# Mutating a minibinder against a BrnT family toxin

The target was a BrnT family toxin from Candidatus Gottesmanbacteria, possibly a single domain of the protein. Its binding site combined a helix bearing both hydrophobic and basic side chains, the edge of a β-sheet, and nearby loops.

Target sequence: MSKSPDFNRLQRFDWDVSNINKNKEKHKVEHQECEEIFTNKPLVFIEDKQHSQTENRWGALGKTNKGRLLVIYFTIRTDKIRVISARDQGKKDRLAYKLAENLSKKQSKERGDKSK

Starting binder sequence: MTDKEFEKAEKRIEKIIKEKGLDKLSKSDPEKAQKDFKEIIKELSDILGDLAKSNVYLSLKNN

In silico complex, binder last:
């Protein structure tokens, strides 16, 4: 039995005027790109212990539908994802995500090997 | 980190995956994939820094 949050229940986002355009302005990341990484494979969650008592804060490493690699920091509010920050993955993020991609590729690679 | 350090680290990850036989993992074993992910992340602490000290969780969606 896992002690981690049930990430499979995270299906909706908490957007309002304070956060919906913030990462577009700061990092050129559209809010739709943020949503995409939570539906694409693989997805890595990272616990942020710095603020564990004041707010449940997490990081996510994932990719958009077009393959852009993002790191997103977020909180969970009433089973909704509240994005705090979203930007392109740095080098260390990309290394961890490369490992995750390699561990997941067997399923995708078997199907894709038949394409020309 | 430098581009050269990044490239060496990428090759190191590929080597670890081959040495542990993880490029031939059974499909549909997300618990093993999670365990392997956590173990390898910690093994890479010299290049991943604080990320290797964090609790990490791998989510692989089934077909």
């Amino acid at each position: 039995m896992s002690k981690s949050p049930d990430f499979n229940r995270l299906q909706r986002f908490d957007w309002d005027v304070s956060n919906i355009n913030k990462n577009k302005e700061k990092h050129k990341v559209e809010h739709q790109e943020c949503e995409e990484i939570f539906t694409n494979k693989p997805l890595v969650f990272i616990e942020d212990k710095q603020h564990s008592q004041t707010e449940n804060r997490w990081g996510a490493l994932g990719k958009t539908n077009k393959g852009r690699l993002l790191v997103i920091y977020f909180t969970i509010r009433t089973d909704k994802i509240r994005v705090i920050s979203a930007r392109d993955q740095g080098k260390k993020d990309r290394l961890a995500y490369k490992l995750a991609e390699n561990l997941s590729k067997k399923q995708s690679k078997e199907r894709g090997d038949k394409s020309k | 980190m430098t581009d050269k350090e990044f490239e060496k680290a990428e090759k190191r990850i590929e080597k670890i995956i081959k040495e542990k036989g993880l490029d031939k993992l059974s499909k549909s074993d997300p618990e093993k994939a999670q365990k392997d992910f956590k173990e390898i992340i910690k093994e890479l602490s010299d290049i991943l820094g604080d990320l290797a000290k964090s609790n990490v969780y791998l989510s692989l969606k089934n077909n």

The 63-residue binder laid two helices against the target's helix, from Lys91 to Ser104, and paired a short strand with the target's strand from Leu43 to Glu47. All structures and binding effects here were computed, not measured. Each step mutated the best design so far and was compared with it.

## Step 1: Ser26Phe + Ser28Leu + Ser59Ile

With Ser26Phe + Ser28Leu + Ser59Ile, predicted binding went up. The binder's loop serines 26 and 28 had made no steady contact. Now Leu28 lay against target Ser104 and Lys106, while Phe26 grazed target Gln107 and Ser108. On the binder's strand, Ile59 kept the serine's contacts with target Leu43 and Phe45 and added Phe7 and Lys41. Extra hydrophobic contact probably helped, though no single mutation could be credited. All three were carried forward.

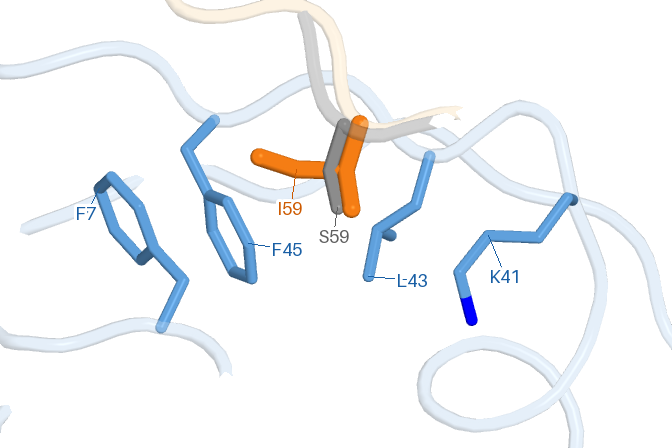
Ser59Ile with target Phe7, Lys41, Leu43 and Phe45, showing the old side chain gray, the new one orange and target residues blue. Throughout, dashed lines are the polar contacts of just the one model drawn; the description keeps to bonds found in a majority of the models.

## Step 2: Phe6Tyr + Ile47Leu + Leu48Asp

Due to Phe6Tyr + Ile47Leu + Leu48Asp, the modelled interaction was severely undermined. In the binder's first helix, Tyr6 kept target Arg94 and Leu95 but lost Lys91. In the second, Leu47 gave up a faint contact, and Asp48 only brushed target Lys92, where leucine had covered both Lys92 and Leu95. Putting a carboxylate beside this hydrophobic surface was a plausible cost.

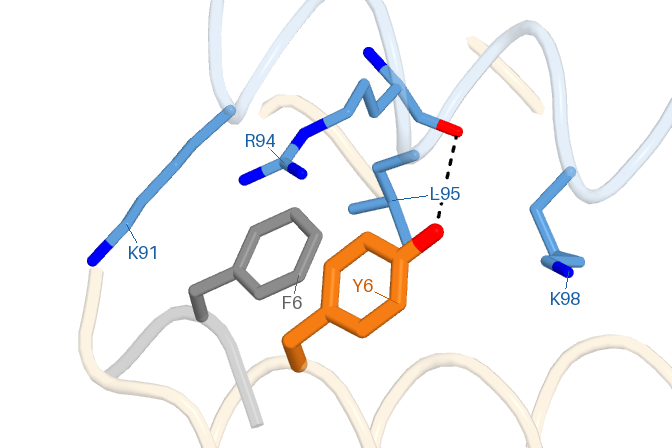
Phe6Tyr with target Lys91, Arg94, Leu95 and Lys98.

## Step 3: Glu10Asp + Phe37Gln + Tyr57Trp

Once Glu10Asp + Phe37Gln + Tyr57Trp was made, binding was expected to be far poorer, and no reliable complex emerged. Binder Glu10 had formed a salt bridge with target Lys98. Binder Phe37, in the second helix, had rested on target Val44, Leu99, Ala100 and Leu103, while Tyr57, on the strand, had met target Ser4, Phe7, Phe45 and Trp58. A shorter acid, a polar amide or a larger ring could each have spoiled the fit.

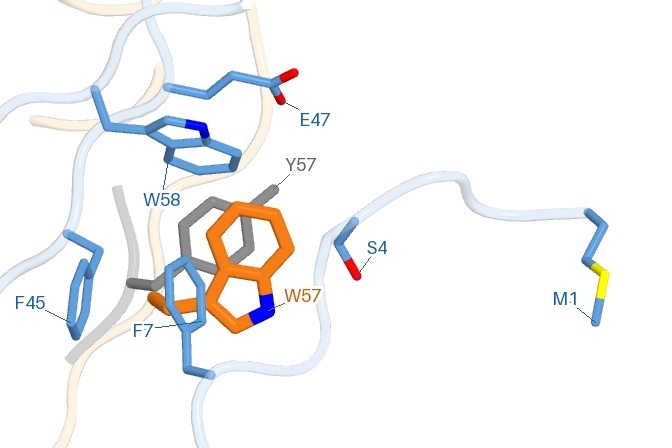
Tyr57Trp with target residues including Phe7, Phe45 and Trp58.

## Step 4: Asn55Gln + Ile59Val

Swapped into the best design so far, Asn55Gln + Ile59Val did not appreciably alter predicted binding. Just before the binder's strand, Gln55 lost the asparagine's side-chain hydrogen bond to target Glu47, and the smaller Val59 no longer reached target Phe7. Both kept their backbone hydrogen bonds, suggesting that strand pairing mattered more than these side-chain contacts. Neither was kept.

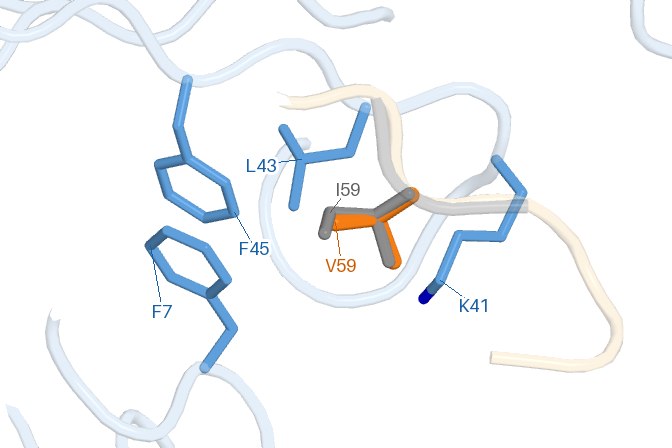
Ile59Val with target Phe7, Lys41, Leu43 and Phe45.

## Step 5: Ile40Arg + Tyr57Arg

The predicted effect of Ile40Arg + Tyr57Arg was that binding became much weaker, and the binder could not be placed with confidence. Ile40, in its second helix, had touched target Leu99, and Tyr57 had sat among the target's aromatic rings. Both mutations brought a positive charge to largely nonpolar surroundings, where shedding water would probably be costly.

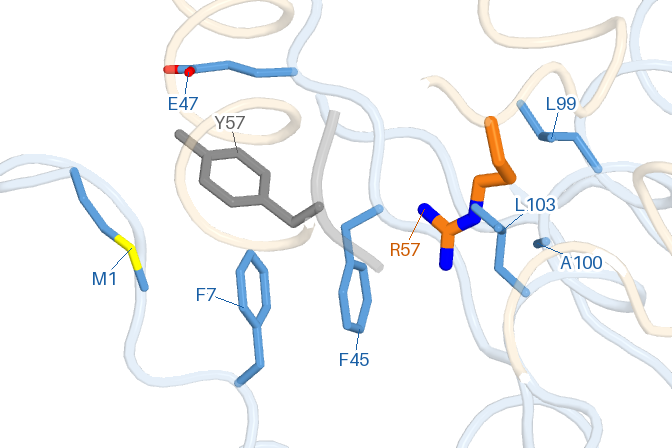
Tyr57Arg laid onto the earlier design's pose, with target residues including Phe7, Phe45 and Glu47.

## Step 6: Glu14Pro + Lys24Glu

With Glu14Pro + Lys24Glu, predicted binding went sharply down. Binder Glu14 lost its salt bridge to target Lys98, and loop position 24 lost a glancing contact with target Gln107. Proline lacks the amide hydrogen that a helix needs, so it may have distorted the first helix. In keeping with that, binder Met1 and Ile17 slipped off target Leu95 and Asn102, respectively.

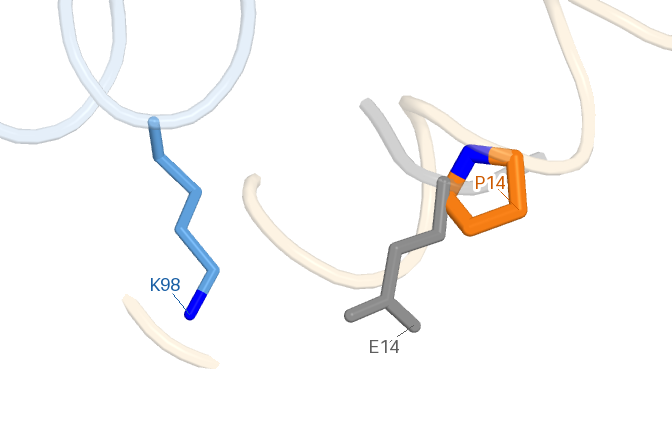
Glu14Pro with target Lys98.

## Step 7: Phe37Tyr + Lys61Asn

Due to Phe37Tyr + Lys61Asn, the computed interaction was greatly weakened. Binder Tyr37 held none of the phenylalanine's contacts with target Val44, Leu99, Ala100 and Leu103. Near the binder's end, Asn61 touched the target only lightly, as lysine had. The added hydroxyl was the likelier culprit, since a snug hydrophobic patch offers it little room or hydrogen bonding.

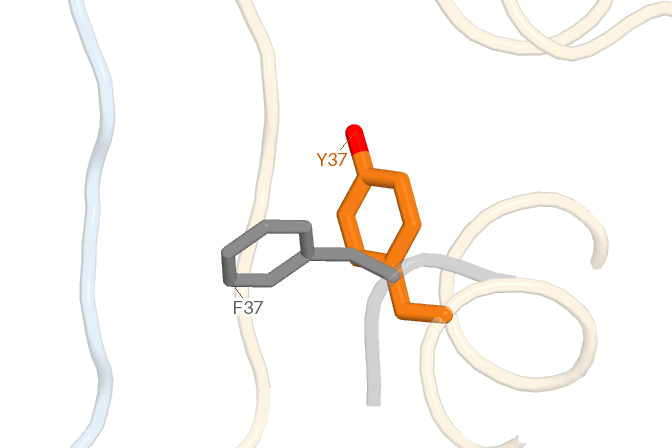
Phe37Tyr with the old binder laid onto the new pose, and no target residue close enough to draw.

## Step 8: Ile59Tyr + Asn63Ser

When Ile59Tyr + Asn63Ser was made, binding was expected to be comparable. Binder Tyr59 traded side-chain contact with target Leu43 for Asn8 and kept its backbone bond, while binder Tyr57 lost target Phe7. The terminal Ser63 gave up a faint contact with target Asn8. Position 59 apparently had room for a ring, but the pair was not kept.

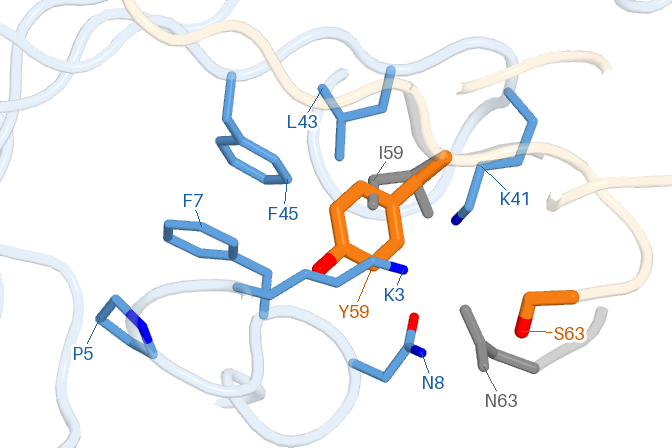
Ile59Tyr and Asn63Ser with target residues including Phe7, Asn8, Lys41 and Phe45.

## Step 9: Met1Phe + Ile47Leu + Leu58Arg

Introduced into the best design so far, Met1Phe + Ile47Leu + Leu58Arg badly impaired predicted binding and left no trustworthy pose. Binder Met1 had lain on target Lys91 and Leu95, and Ile47 had been marginal. Binder Leu58 had pointed from the strand toward target Ala100 and Leu103, so a buried charge there was a reasonable, though unproven, explanation.

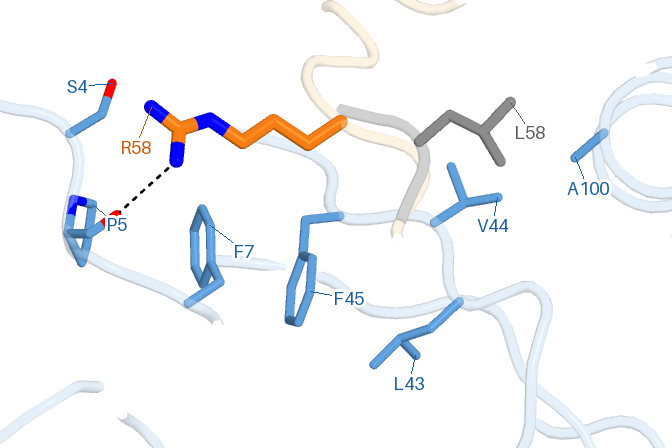
Leu58Arg with target residues including Leu43, Val44, Phe45 and Ala100.

## Step 10: Phe6Gly + Leu51Phe + Asn55Asp

The expected effect of Phe6Gly + Leu51Phe + Asn55Asp was that binding became far weaker. Glycine removed the binder ring that had covered target Lys91, Arg94 and Leu95. In the loop before the binder's strand, Phe51 kept target Ile46 and Ala96 and added Leu61. Binder Asp55 formed a salt bridge with target Lys49 but sat near the like charge of target Glu47. Lost packing and repulsion may have outweighed the gains.

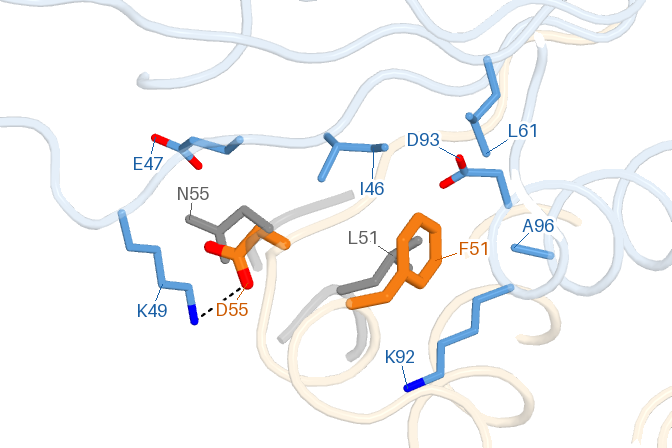
Asn55Asp and Leu51Phe with target residues including Ile46, Glu47, Lys49, Leu61 and Ala96.

## Step 11: Met1Lys + Asp23His + Phe37Val

With Met1Lys + Asp23His + Phe37Val, predicted binding fell steeply. Binder Lys1 exchanged packing on the target's helix for a backbone hydrogen bond to Lys91, and His23, in a loop, gained contact with target Leu103, Lys106 and Gln107. Binder Val37, however, scarcely reached target Leu99 and Leu103. Although hydrophobic, valine was probably too small to fill the ring's space.

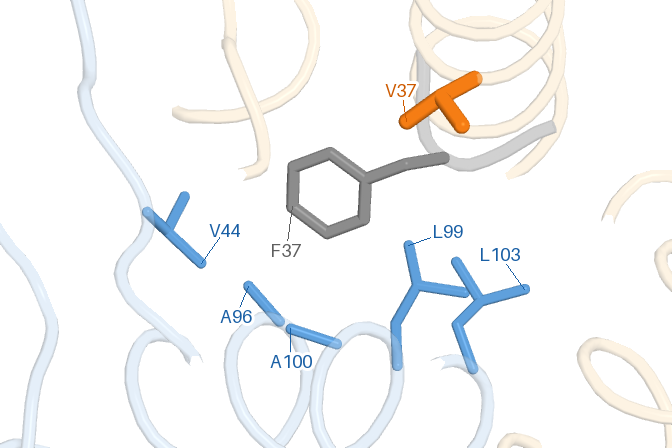
Phe37Val with target Val44, Ala96, Leu99, Ala100 and Leu103.

## Step 12: Phe26Lys + Asp36Glu + Leu60Pro

Under Phe26Lys + Asp36Glu + Leu60Pro, the modelled interaction was essentially undisturbed. Binder Lys26 replaced a light touch with a backbone hydrogen bond to target Gln107. Glu36, in the binder's second helix, still met target Leu103, and Pro60, just after the strand, still met target Ser104. The salt bridge from binder Glu14 to target Lys98 vanished, suggesting it was dispensable. These mutations were not carried forward.

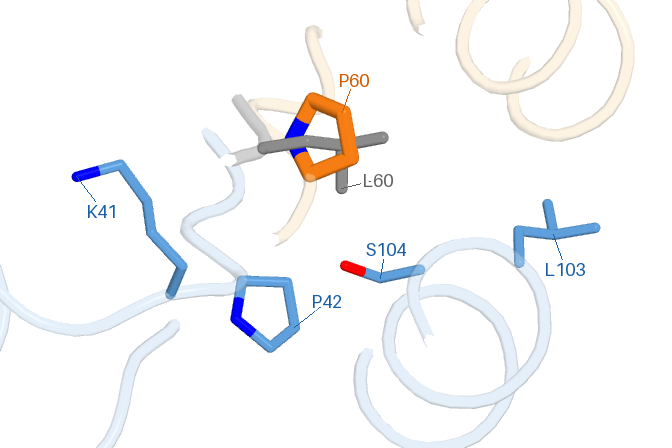
Leu60Pro with target Lys41, Pro42, Leu103 and Ser104.

## Step 13: Ile13Arg + Phe26Tyr + Ile59Phe

Once Ile13Arg + Phe26Tyr + Ile59Phe was made, binding was expected to be much poorer. Ile13, in the binder's first helix, had rested on target Leu95 and Leu99. Arginine lost Leu95, hydrogen-bonded to target Asn102 and lay against the likewise positive target Lys98. Binder Tyr26 reached target Lys109, and Phe59 lost side-chain contact with target Leu43. Since tyrosine had been tolerated at 59, suspicion fell mainly on Arg13.

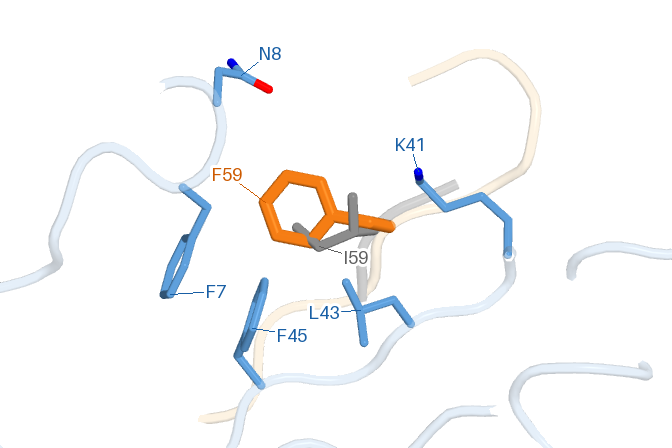
Ile59Phe with target Phe7, Asn8, Lys41, Leu43 and Phe45.

## Step 14: Ile13Lys + Tyr57Phe

Placed in the best design so far, Ile13Lys + Tyr57Phe greatly impaired predicted binding, and the binder adopted a different pose. Its Lys13 left target Leu95 and Leu99 for Ile46 and a salt bridge with Asp93. Its Phe57 paired with target Leu43 instead of Phe45 and met target Pro42, Ala100, Leu103 and Ser104. A charge at 13 again seemed unsuitable, but the rearrangement obscured what losing the tyrosine's hydroxyl did.

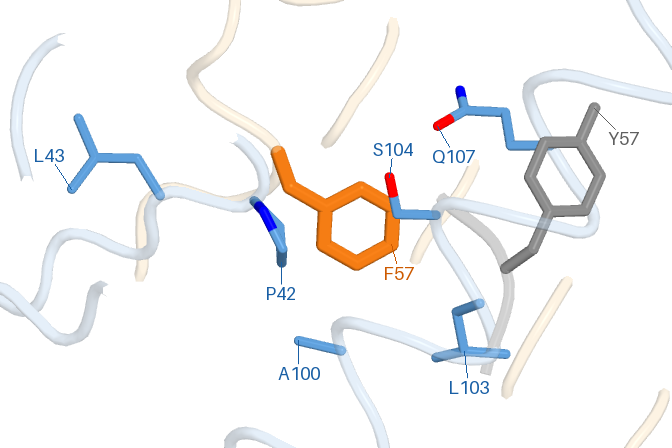
Tyr57Phe with the old binder laid onto the new pose, near target residues including Pro42, Leu43, Ala100 and Leu103.

## Step 15: Leu48Asp + Leu51Phe + Ile59Met

The predicted effect of Leu48Asp + Leu51Phe + Ile59Met was that binding became much weaker. Binder Asp48 touched target Lys92 but again lost Leu95. Binder Phe51 retained target Ile46 and Ala96, while Met59 kept its backbone bond but lost packing against target Phe7 and Leu43. The resemblance to step 2 pointed toward the aspartate, without isolating it.

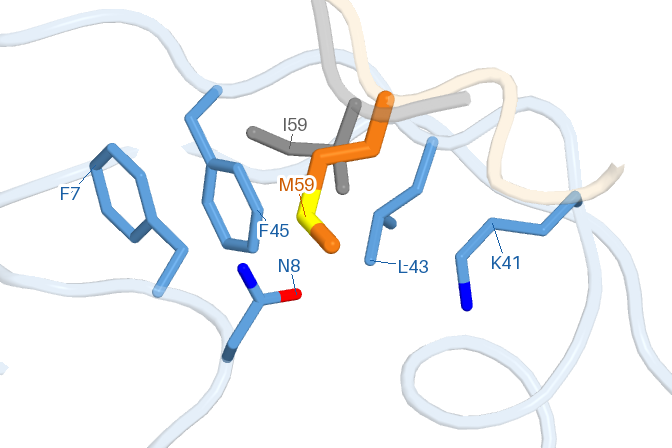
Ile59Met with target Phe7, Asn8, Lys41, Leu43 and Phe45.

## Step 16: Leu51Phe + Leu60Arg + Lys61Ala

With Leu51Phe + Leu60Arg + Lys61Ala, predicted binding went down. Binder Phe51 added target Leu61 to its neighbours, Arg60 still met target Ser104, and Ala61 settled against target Lys41. These contacts did not explain the decline. Crowding by the ring, or an arginine near the target's many lysines, remained possibilities.

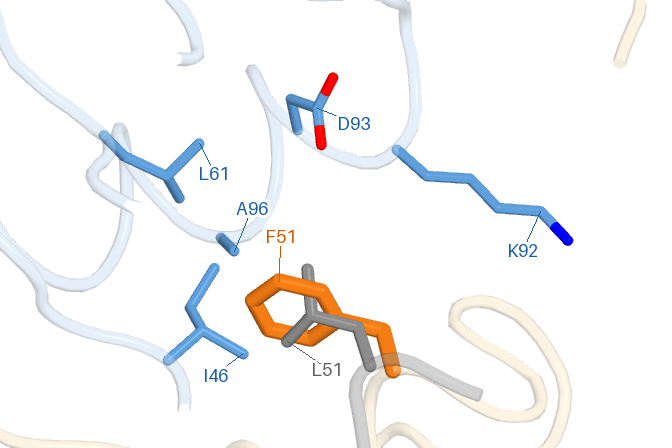
Leu51Phe with target Ile46, Leu61, Lys92, Asp93 and Ala96.

## Step 17: Ala9Gly + Leu60Pro

Due to Ala9Gly + Leu60Pro, the modelled interaction was reinforced. Gly9, in the binder's first helix, had less contact with target Leu95 than alanine, and Pro60 stayed against target Ser104. Binder Met1 gained target Lys92 and Phe26 settled on target Ser108, while Glu14 lost its salt bridge and Leu28 lost target Lys106. The contacts gave no clear reason for the gain. Proline may have stiffened the strand's end, but it had brought no net benefit among the mutations of step 12. Both mutations were carried forward.

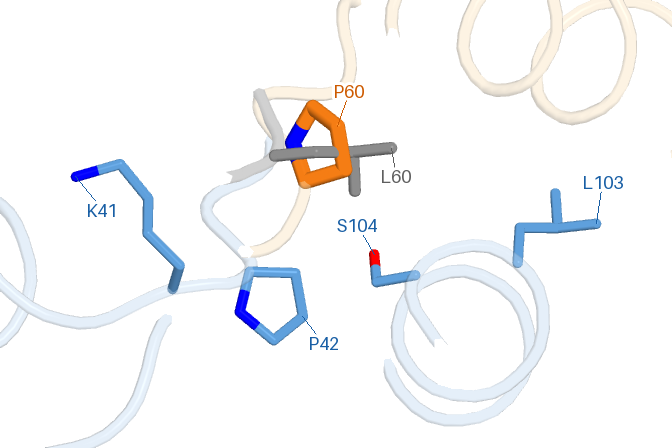
Leu60Pro with target Lys41, Pro42, Leu103 and Ser104.

## Step 18: Asp36Asn + Ile41Val

When Asp36Asn + Ile41Val was made, binding was expected to be about the same. Binder Asn36 still touched target Leu103, so the charge seemed unnecessary. Val41, also in the second helix, lost target Ala96 and only skimmed Leu99, and binder Leu48 lost its packing on target Lys92 and Leu95. The contacts did not explain why this cost so little. Neither mutation was kept.

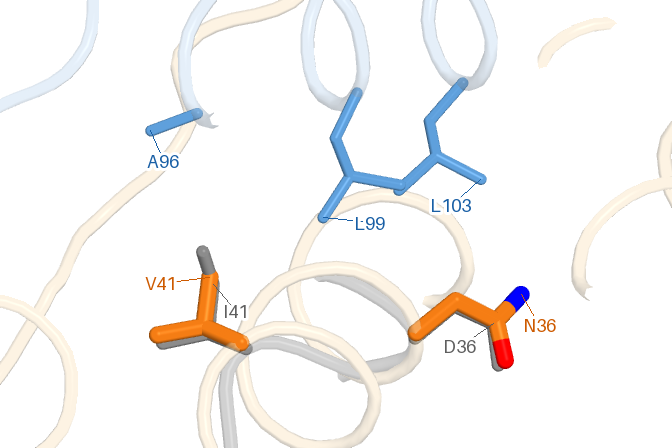
Ile41Val and Asp36Asn with target Ala96, Leu99 and Leu103.

## The resulting design

The best design overall came from step 17 and carried Ala9Gly + Ser26Phe + Ser28Leu + Ser59Ile + Leu60Pro. It was predicted to bind better than the start, with a confidently modelled interface.

Final binder sequence: MTDKEFEKGEKRIEKIIKEKGLDKLFKLDPEKAQKDFKEIIKELSDILGDLAKSNVYLIPKNN

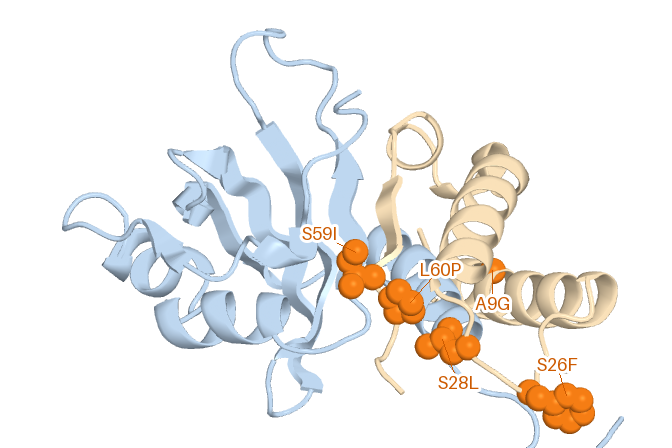
The final complex, with the target pale blue, the binder pale orange and side chains that differ from the start as orange spheres.

## What this target wants from a binder

The predictions favored hydrophobic cover along the target's Leu95, Ala96, Leu99, Ala100 and Leu103. The strongest case was for binder Phe37, since polar, hydroxylated and smaller replacements all accompanied large predicted losses. Binder Phe6, Ile13, Ile40, Leu48, Leu51 and Leu58 completed that surface and appeared best left alone, although mutations always came in groups, making individual assignments tentative.

They also favored backbone pairing from binder positions 55, 57 and 59 to target Glu47, Phe45 and Leu43, with Tyr57 against the target's aromatic rings. Isoleucine, valine or tyrosine served at 59. The best design had leucine at 28 and proline at 60 against target Ser104, with glycine at 9, while positions 26 and 36 accepted some variety. Binder Asp3 and Glu10 supplied salt bridges to target Lys91 and Lys98.

The predictions argued against charges at binder positions 13, 40, 48, 57 and 58, proline at 14, glycine at 6 and, less certainly, phenylalanine at 51. New salt bridges did not rescue designs that had lost their hydrophobic fit.